The target is the FAD assembly factor SdhE from Alcanivoracaceae.

Target sequence: MSNEDLKRKYRWQCRRGASEVEVVLYGYLDNHFDAEPVERQVQFATLLACEDADMFEWFTYRSEPADTQLNEYVSHVLGLVSAKKG

Starting minibinder sequence: SERIRLYERYYERLRRALERGDLREVAEIAMDIVMDTVGTEPYEVAQQLAKVALAVARAEEGGEAEAERAREEIRRLLEVLRRRIEELRREAAQ

Modelled complex:
């Protein structure tokens, strides 16, 4: 199983209804994903399974996930994407 | 029906890998499931796959306590997959 095949499938699923969501998803996938341990790479699927409206609120810092593990992961993703401000 | 058969195949592969105690094989199966179902699996399935991958990674660095925690997460994944199969069968029957 190829990491590039997984990344390609994930990228297709980063197409969402809000650009604020897409910027974070694509930013994480394009700039940080390859350096992540496998369990983080698997964890991305969990984020992609979330609703656009929920992600919009999280990624614009209006709320945070109620689930502790998802909250930790979202914070991790935002920390990486925000540190790379371009 | 095709989705049902996919999940049934993965259920059996996971069950056999767990019986053998082959946690590395379980991590490979979890990745295969993600590859085949990304974009179509419900949150509950994706979340439990991630929990298994994390637990297996910790077991590779840890001892028997970590291995037992990984087996527990794998049993939960089997339950989640069984429930998903039942849901898909109900939907197909409607």
């Amino acid at each position: 199983m190829s990491n590039e095949d997984l990344k390609r499938k994930y990228r297709w699923q980063c197409r969402r209804g809000a650009s604020e969501v897409e910027v974070v998803l694509y930013g994480y996938l394009d700039n940080h994903f390859d350096a992540e341990p496998v369990e983080r790479q698997v964890q991305f699927a969990t984020l992609l399974a979330c609703e656009d409206a929920d992600m919009f609120e999280w990624f614009t810092y209006r709320s945070e996930p109620a689930d502790t593990q998802l909250n930790e992961y979202v914070s991790h993703v935002l920390g990486l994407v925000s540190a790379k401000k371009g | 029906s095709e989705r049902i058969r996919l999940y049934e195949r993965y259920y059996e592969r996971l069950r056999r890998a767990l019986e053998r105690g082959d946690l590395r094989e379980v991590a490979e199966i979890a990745m295969d499931i993600v590859m085949d179902t990304v974009g179509t699996e419900p949150y509950e399935v994706a979340q439990q796959l991630a929990k298994v991958a994390l637990a297996v990674a910790r077991a590779e660095e840890g001892g028997e306590a970590e291995a037992e925690r990984a087996r527990e997460e794998i049993r939960r994944l089997l339950e989640v997959l069984r429930r998903r199969i039942e849901e898909l069968r109900r939907e197909a029957a409607q």

All structures here are predicted, and the binding outcomes are computed from them rather than measured.

The first candidate, V38L, is built from the starting design and is predicted to be a far weaker binder. Val38, in a binder loop, rests against the target's Lys9 and Tyr10. Leucine keeps both neighbors and also reaches the target's Gln13, so the shape of the side chain may matter more here than its reach.

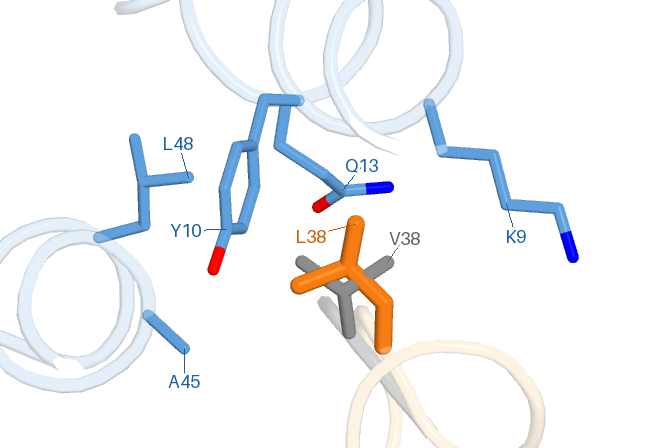
V38L, with the old side chain in gray, the new one in orange, and target residues including Lys9, Tyr10 and Gln13 in blue. Here and below, any dashes link polar atoms that lie close in one sampled model; the text counts only contacts that most of the models share.

If V34N is engineered into the binder, the target is expected to find it a looser partner. Val34, in the binder's second helix, lies against the target's Tyr10. Asparagine trades that packing for a hydrogen bond, which probably does not repay the loss of nonpolar contact.

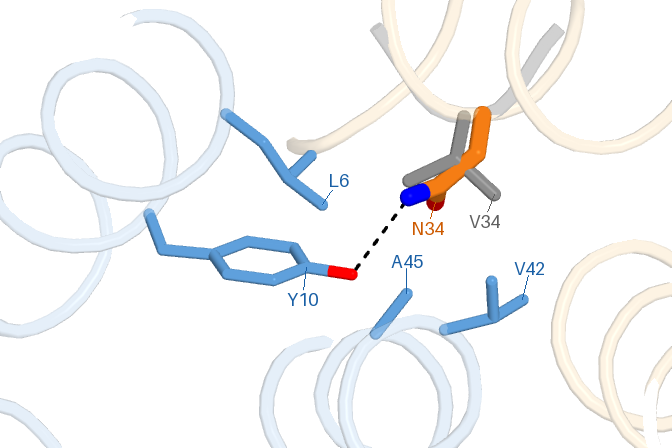
V34N beside the target's Leu6, Tyr10, Val42 and Ala45.

As a result of M35Q/V38L/G39D, predicted affinity decreases sharply. These binder positions face the target's N-terminal stretch, from Met1 to Gln13. The candidate cannot be placed reliably, so its contacts are unknown. V38L is harmful alone, but the roles of the other substitutions cannot be separated.

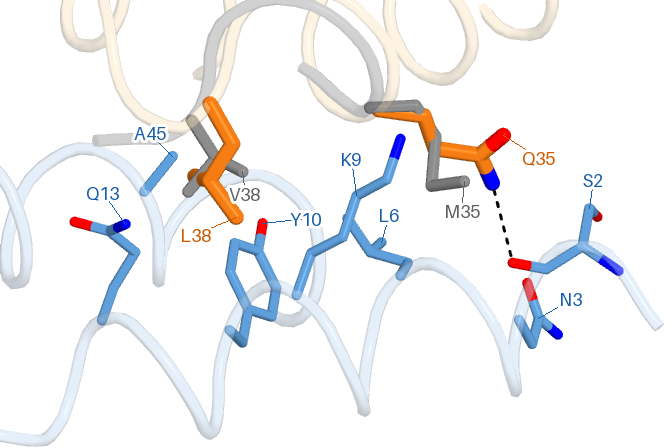
M35Q and V38L near the target's Leu6, Lys9, Tyr10 and Gln13.

When M35A is applied, modelled binding strengthens. Met35, in the binder's second helix, spreads across the target's Met1, Asp5, Leu6 and Lys9. Alanine retains the contact with Met1, and its backbone forms a hydrogen bond to Lys9. Removing the long side chain plausibly lets that lysine approach the main chain. This candidate becomes the working design.

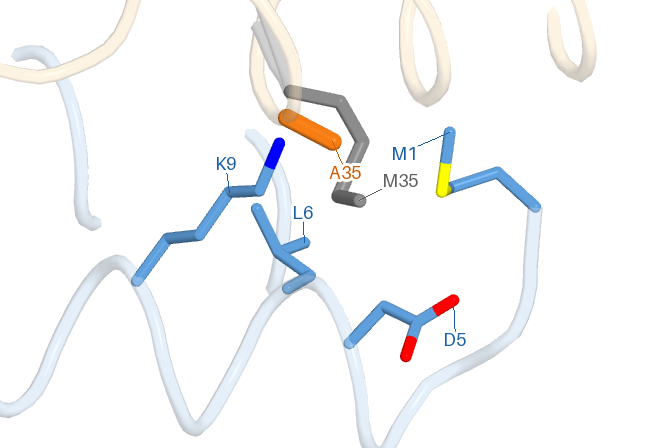
M35A with the target's Met1, Asp5, Leu6 and Lys9.

Built from the new working design, the D36K variant is computed to bind far more weakly. Asp36, in the binder's second helix, forms a salt bridge with the target's Lys9, whereas lysine finds no lasting partner. The charge reversal removes an attraction and may add repulsion.

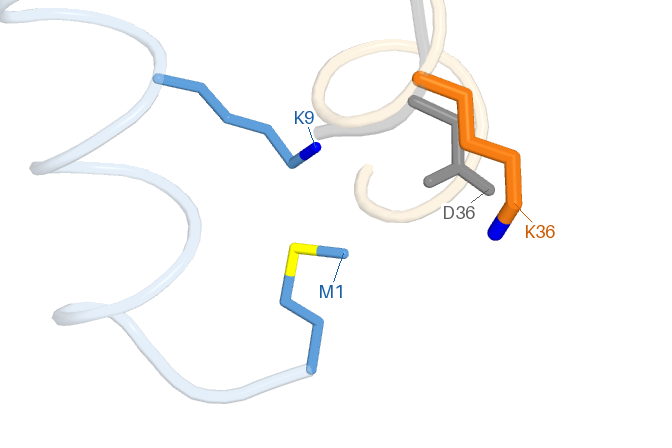
D36K with the target's Met1 and Lys9.

With V38D, the target is predicted to find the binder a much looser partner. No dependable arrangement of the complex emerges. The binder's valine normally covers part of the target's Lys9 and Tyr10, and a carboxylate is probably costly to bury there, even near a lysine.

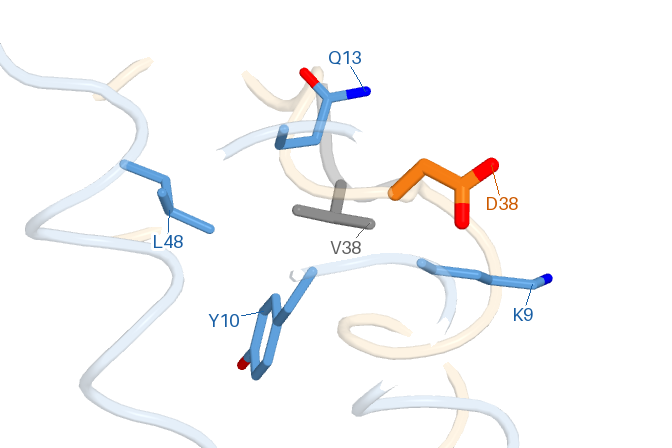
V38D overlaid on the earlier design's pose, near the target's Lys9, Tyr10, Gln13 and Leu48.

Following D36E/Q47V/K51R, computed affinity falls steeply. The binder's Glu36 only grazes the target's Met1 and Lys9, losing the salt bridge that aspartate makes. In the third helix, Val47 loses a faint contact with the target's Asp67, while Arg51 pairs with that aspartate and leans on the target's Gln69. The missing bridge to Lys9 recalls D36K and is a reasonable suspect, though this candidate does not isolate it.

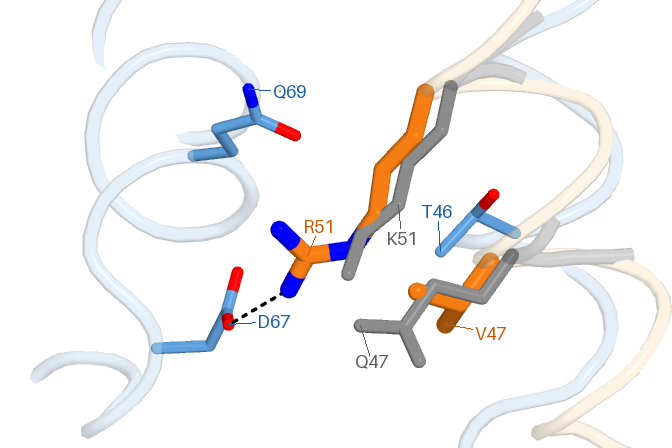
K51R and Q47V with the target's Thr46, Asp67 and Gln69.

When V38S/Y43G/A50I is applied, binding is expected to weaken greatly. Serine puts a polar group in the binder loop, glycine removes the ring that covers the target's Thr46, Ala49 and Cys50, and isoleucine adds bulk opposite the target's Gln43. Any of these could contribute, and the modelled complex is too uncertain to distinguish among them.

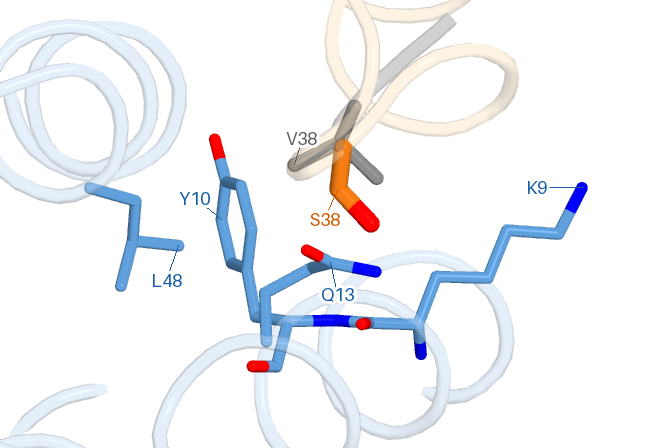
V38S overlaid on the earlier design's pose, near the target's Lys9, Tyr10 and Gln13.

The A50R variant is predicted to be a much weaker binder than the working design. Ala50, in the binder's third helix, sits against the target's Gln43. With arginine there, the chains have no well-defined fit, which suggests that a site suited to a methyl group cannot take a long, charged side chain.

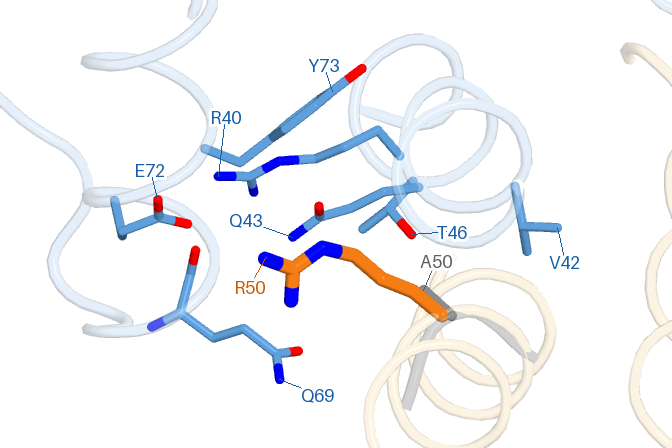
A50R overlaid on the earlier design's pose, among target residues including Val42, Gln43, Thr46 and Gln69.

If Y43L/A46L/A53V is introduced, the binder is expected to be a looser partner. All three third-helix positions keep their target neighbors, but position 46 loses its backbone hydrogen bond to the target's Thr46. Elsewhere, the binder's Val38 and Lys51 gain packing against the target's Ala45 and Gln69, while its Met31 and Val34 part from the target's Leu6 and Tyr10. Together, the substitutions may shift the binder at the expense of its second helix.

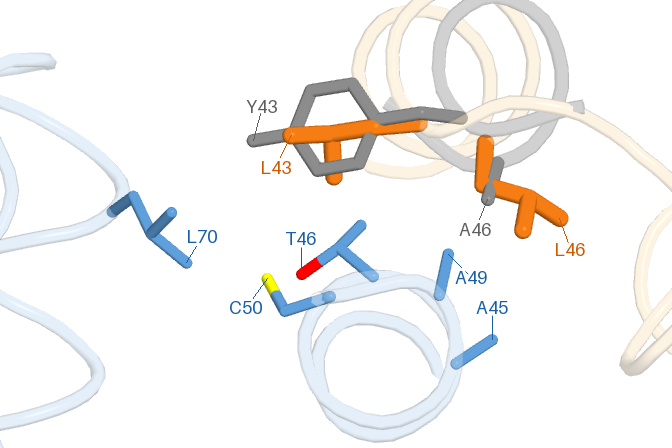
Y43L and A46L with the target's Ala45, Thr46, Ala49, Cys50 and Leu70.

As a result of A57H, predicted affinity drops a long way. Ala57, in the binder's third helix, touches the target's Glu39. Histidine keeps that contact and adds a hydrogen bond, and the binder's Val38 picks up the target's Gln13. These apparent gains do not explain the loss.

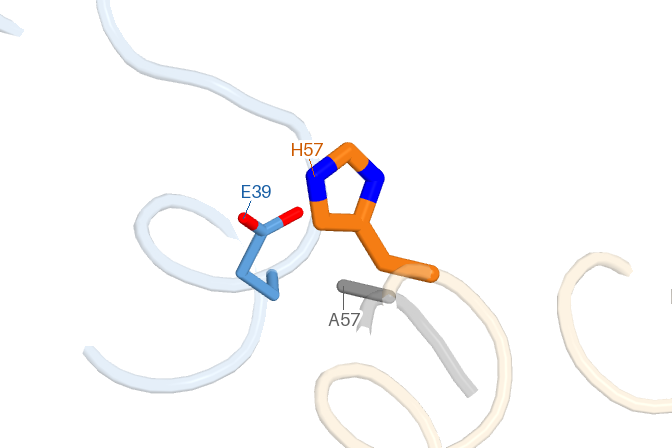
A57H beside the target's Glu39.

With A27L applied, the modelled hold on the target strengthens. Ala27, in the binder's second helix, makes no consistent contact, but leucine reaches the target's own Val38. Joining these nonpolar side chains likely extends the surface shielded from water. A27L joins M35A in the working design.

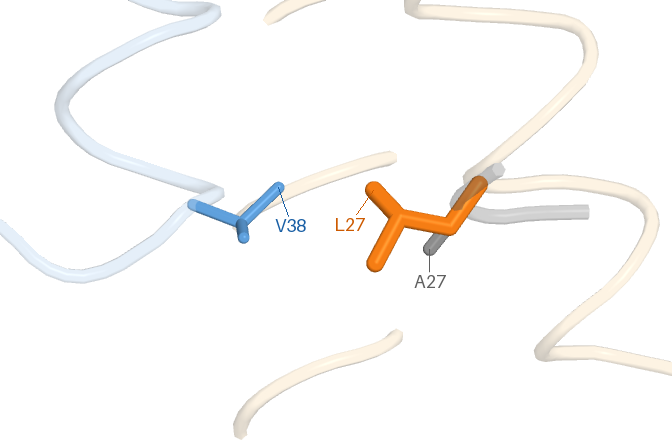
A27L beside the target's Val38.

The Q47R variant, built from this working design, is predicted to bind about equally well. The binder's Gln47 already forms a hydrogen bond to the target's Asp67, and arginine turns it into a salt bridge. The cost of dehydrating and ordering the arginine may offset the added attraction. Glutamine stays.

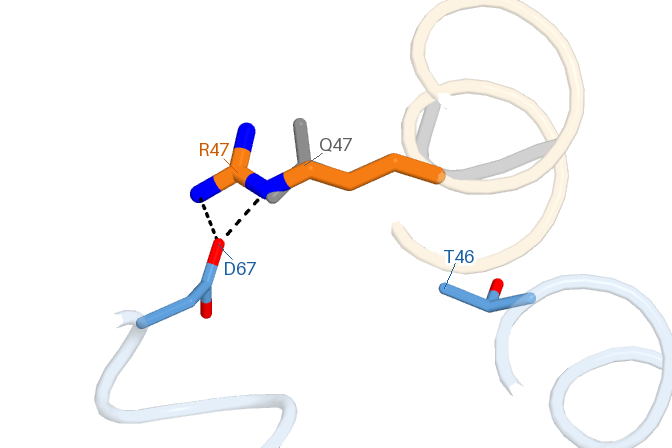
Q47R with the target's Thr46 and Asp67.

If K51R is engineered in alone, the target is expected to find an essentially unchanged partner. The binder's Lys51 only brushes the target's Gln69, while arginine forms a salt bridge with the target's Asp67. Again, pairing with this aspartate brings no clear benefit, and the working design stands.

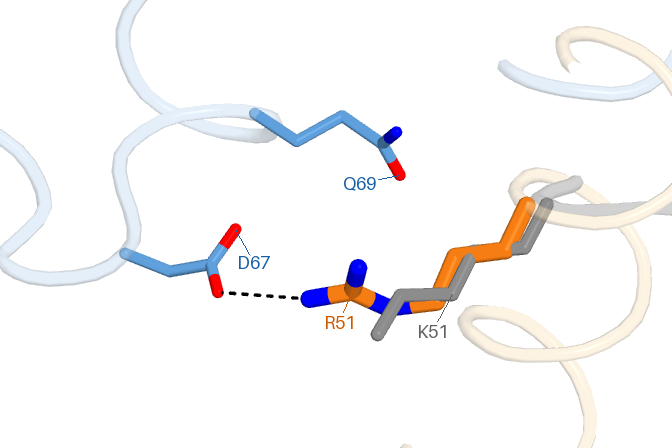
K51R with the target's Asp67 and Gln69.

After L27Y/Q47L/K51Q, computed affinity decreases greatly. The candidate replaces the leucine that meets the target's Val38, removes the side chain that bonds to the target's Asp67, and neutralizes binder position 51. Its placement on the target is uncertain, and no single substitution can be blamed.

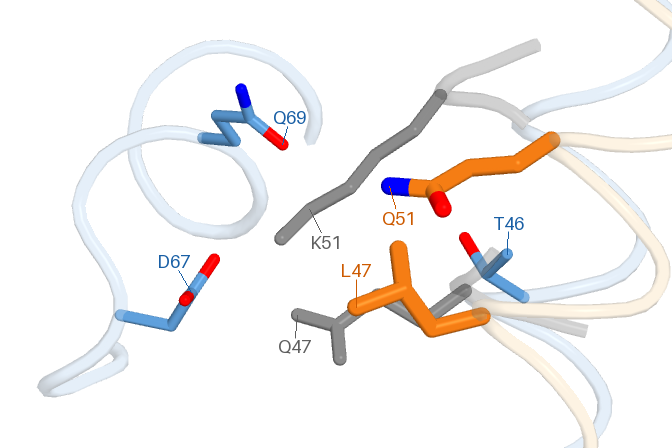
Q47L and K51Q with the target's Thr46, Asp67 and Gln69.

When A46F/K51R/E61R is applied, binding is predicted to strengthen. The binder's Phe46 lies over the target's Ala45 and Thr46 and preserves the backbone hydrogen bond to Thr46. Arg51 pairs with the target's Asp67, and Arg61, replacing a glutamate with no regular partner, pairs with the target's Glu39. The binder's Leu54 also gains the target's Gln43, while its Val38 leaves the target's Lys9. Broader packing and better charge matching may both help, though K51R alone makes little difference. All three substitutions enter the working design.

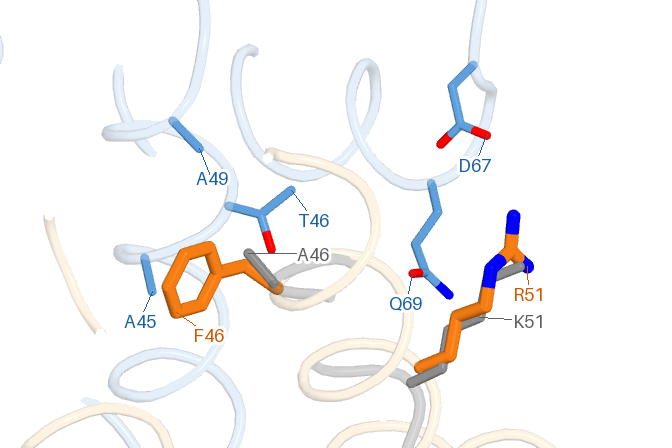
A46F and K51R with the target's Ala45, Thr46, Ala49, Asp67 and Gln69.

Built from that design, the A57R variant is computed to be the weaker binder. Arginine keeps alanine's contact with the target's Glu39 and adds a salt bridge to it. As with histidine, an extra polar interaction accompanies a loss, perhaps because larger side chains fit poorly here. Alanine is retained.

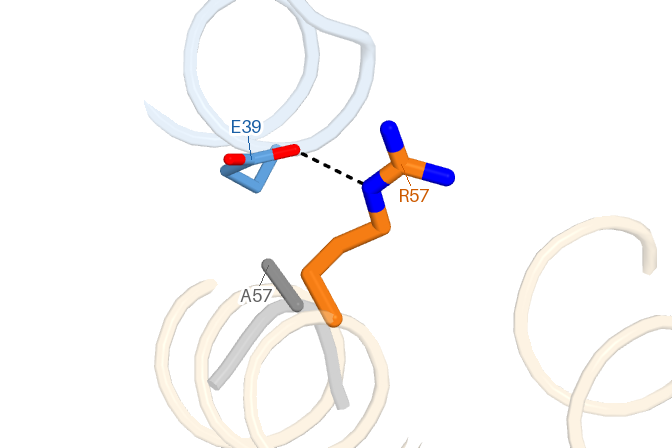
A57R beside the target's Glu39.

The best design overall carries A27L/M35A/A46F/K51R/E61R. It is predicted to bind far better than the starting design, and its interface is modelled with confidence.

Final sequence: SERIRLYERYYERLRRALERGDLREVLEIAMDIVADTVGTEPYEVFQQLARVALAVARAERGGEAEAERAREEIRRLLEVLRRRIEELRREAAQ

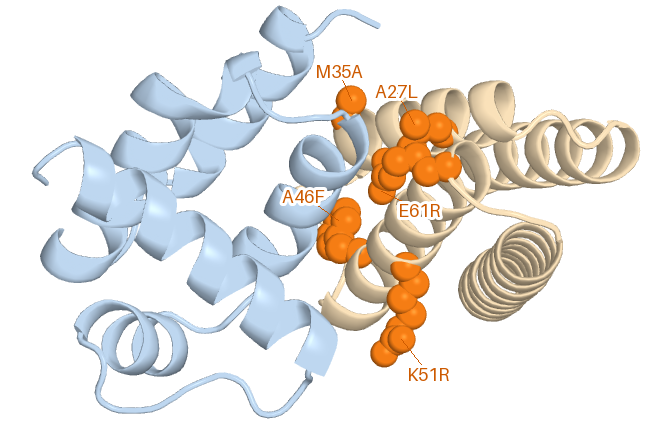
The final complex, with the target in pale blue, the binder in pale orange, and side chains that differ from the start as orange spheres.

The predictions favor a binder that meets SdhE with mostly nonpolar side chains on two helices and the loop between them. In the second helix, Leu27 and Met31 cover the target's Val38, and Val34 meets the target's Tyr10 and Ala45. Alanine at binder position 35 and aspartate at 36 suit the target's Lys9. At loop position 38, valine against the target's Tyr10 is preferred to either leucine or aspartate.

In the third helix, the favored combination places aromatic residues at 43 and 46, around the target's Thr46, and keeps the backbone hydrogen bond to that threonine. Alanines at 50, 53 and 57, together with Leu54, fit against the target's Glu39, Val42 and Gln43. Hydrogen bond donors or positive charges at 47, 51 and 61 complement the target's Asp67 and Glu39, although none is shown to improve predicted binding alone.

The predictions disfavor a polar replacement for the valine at binder position 34 or 38, charge reversal at 36, and long or bulky polar side chains at 50 and 57. A new hydrogen bond or salt bridge is not reason enough to replace a small side chain that already fits.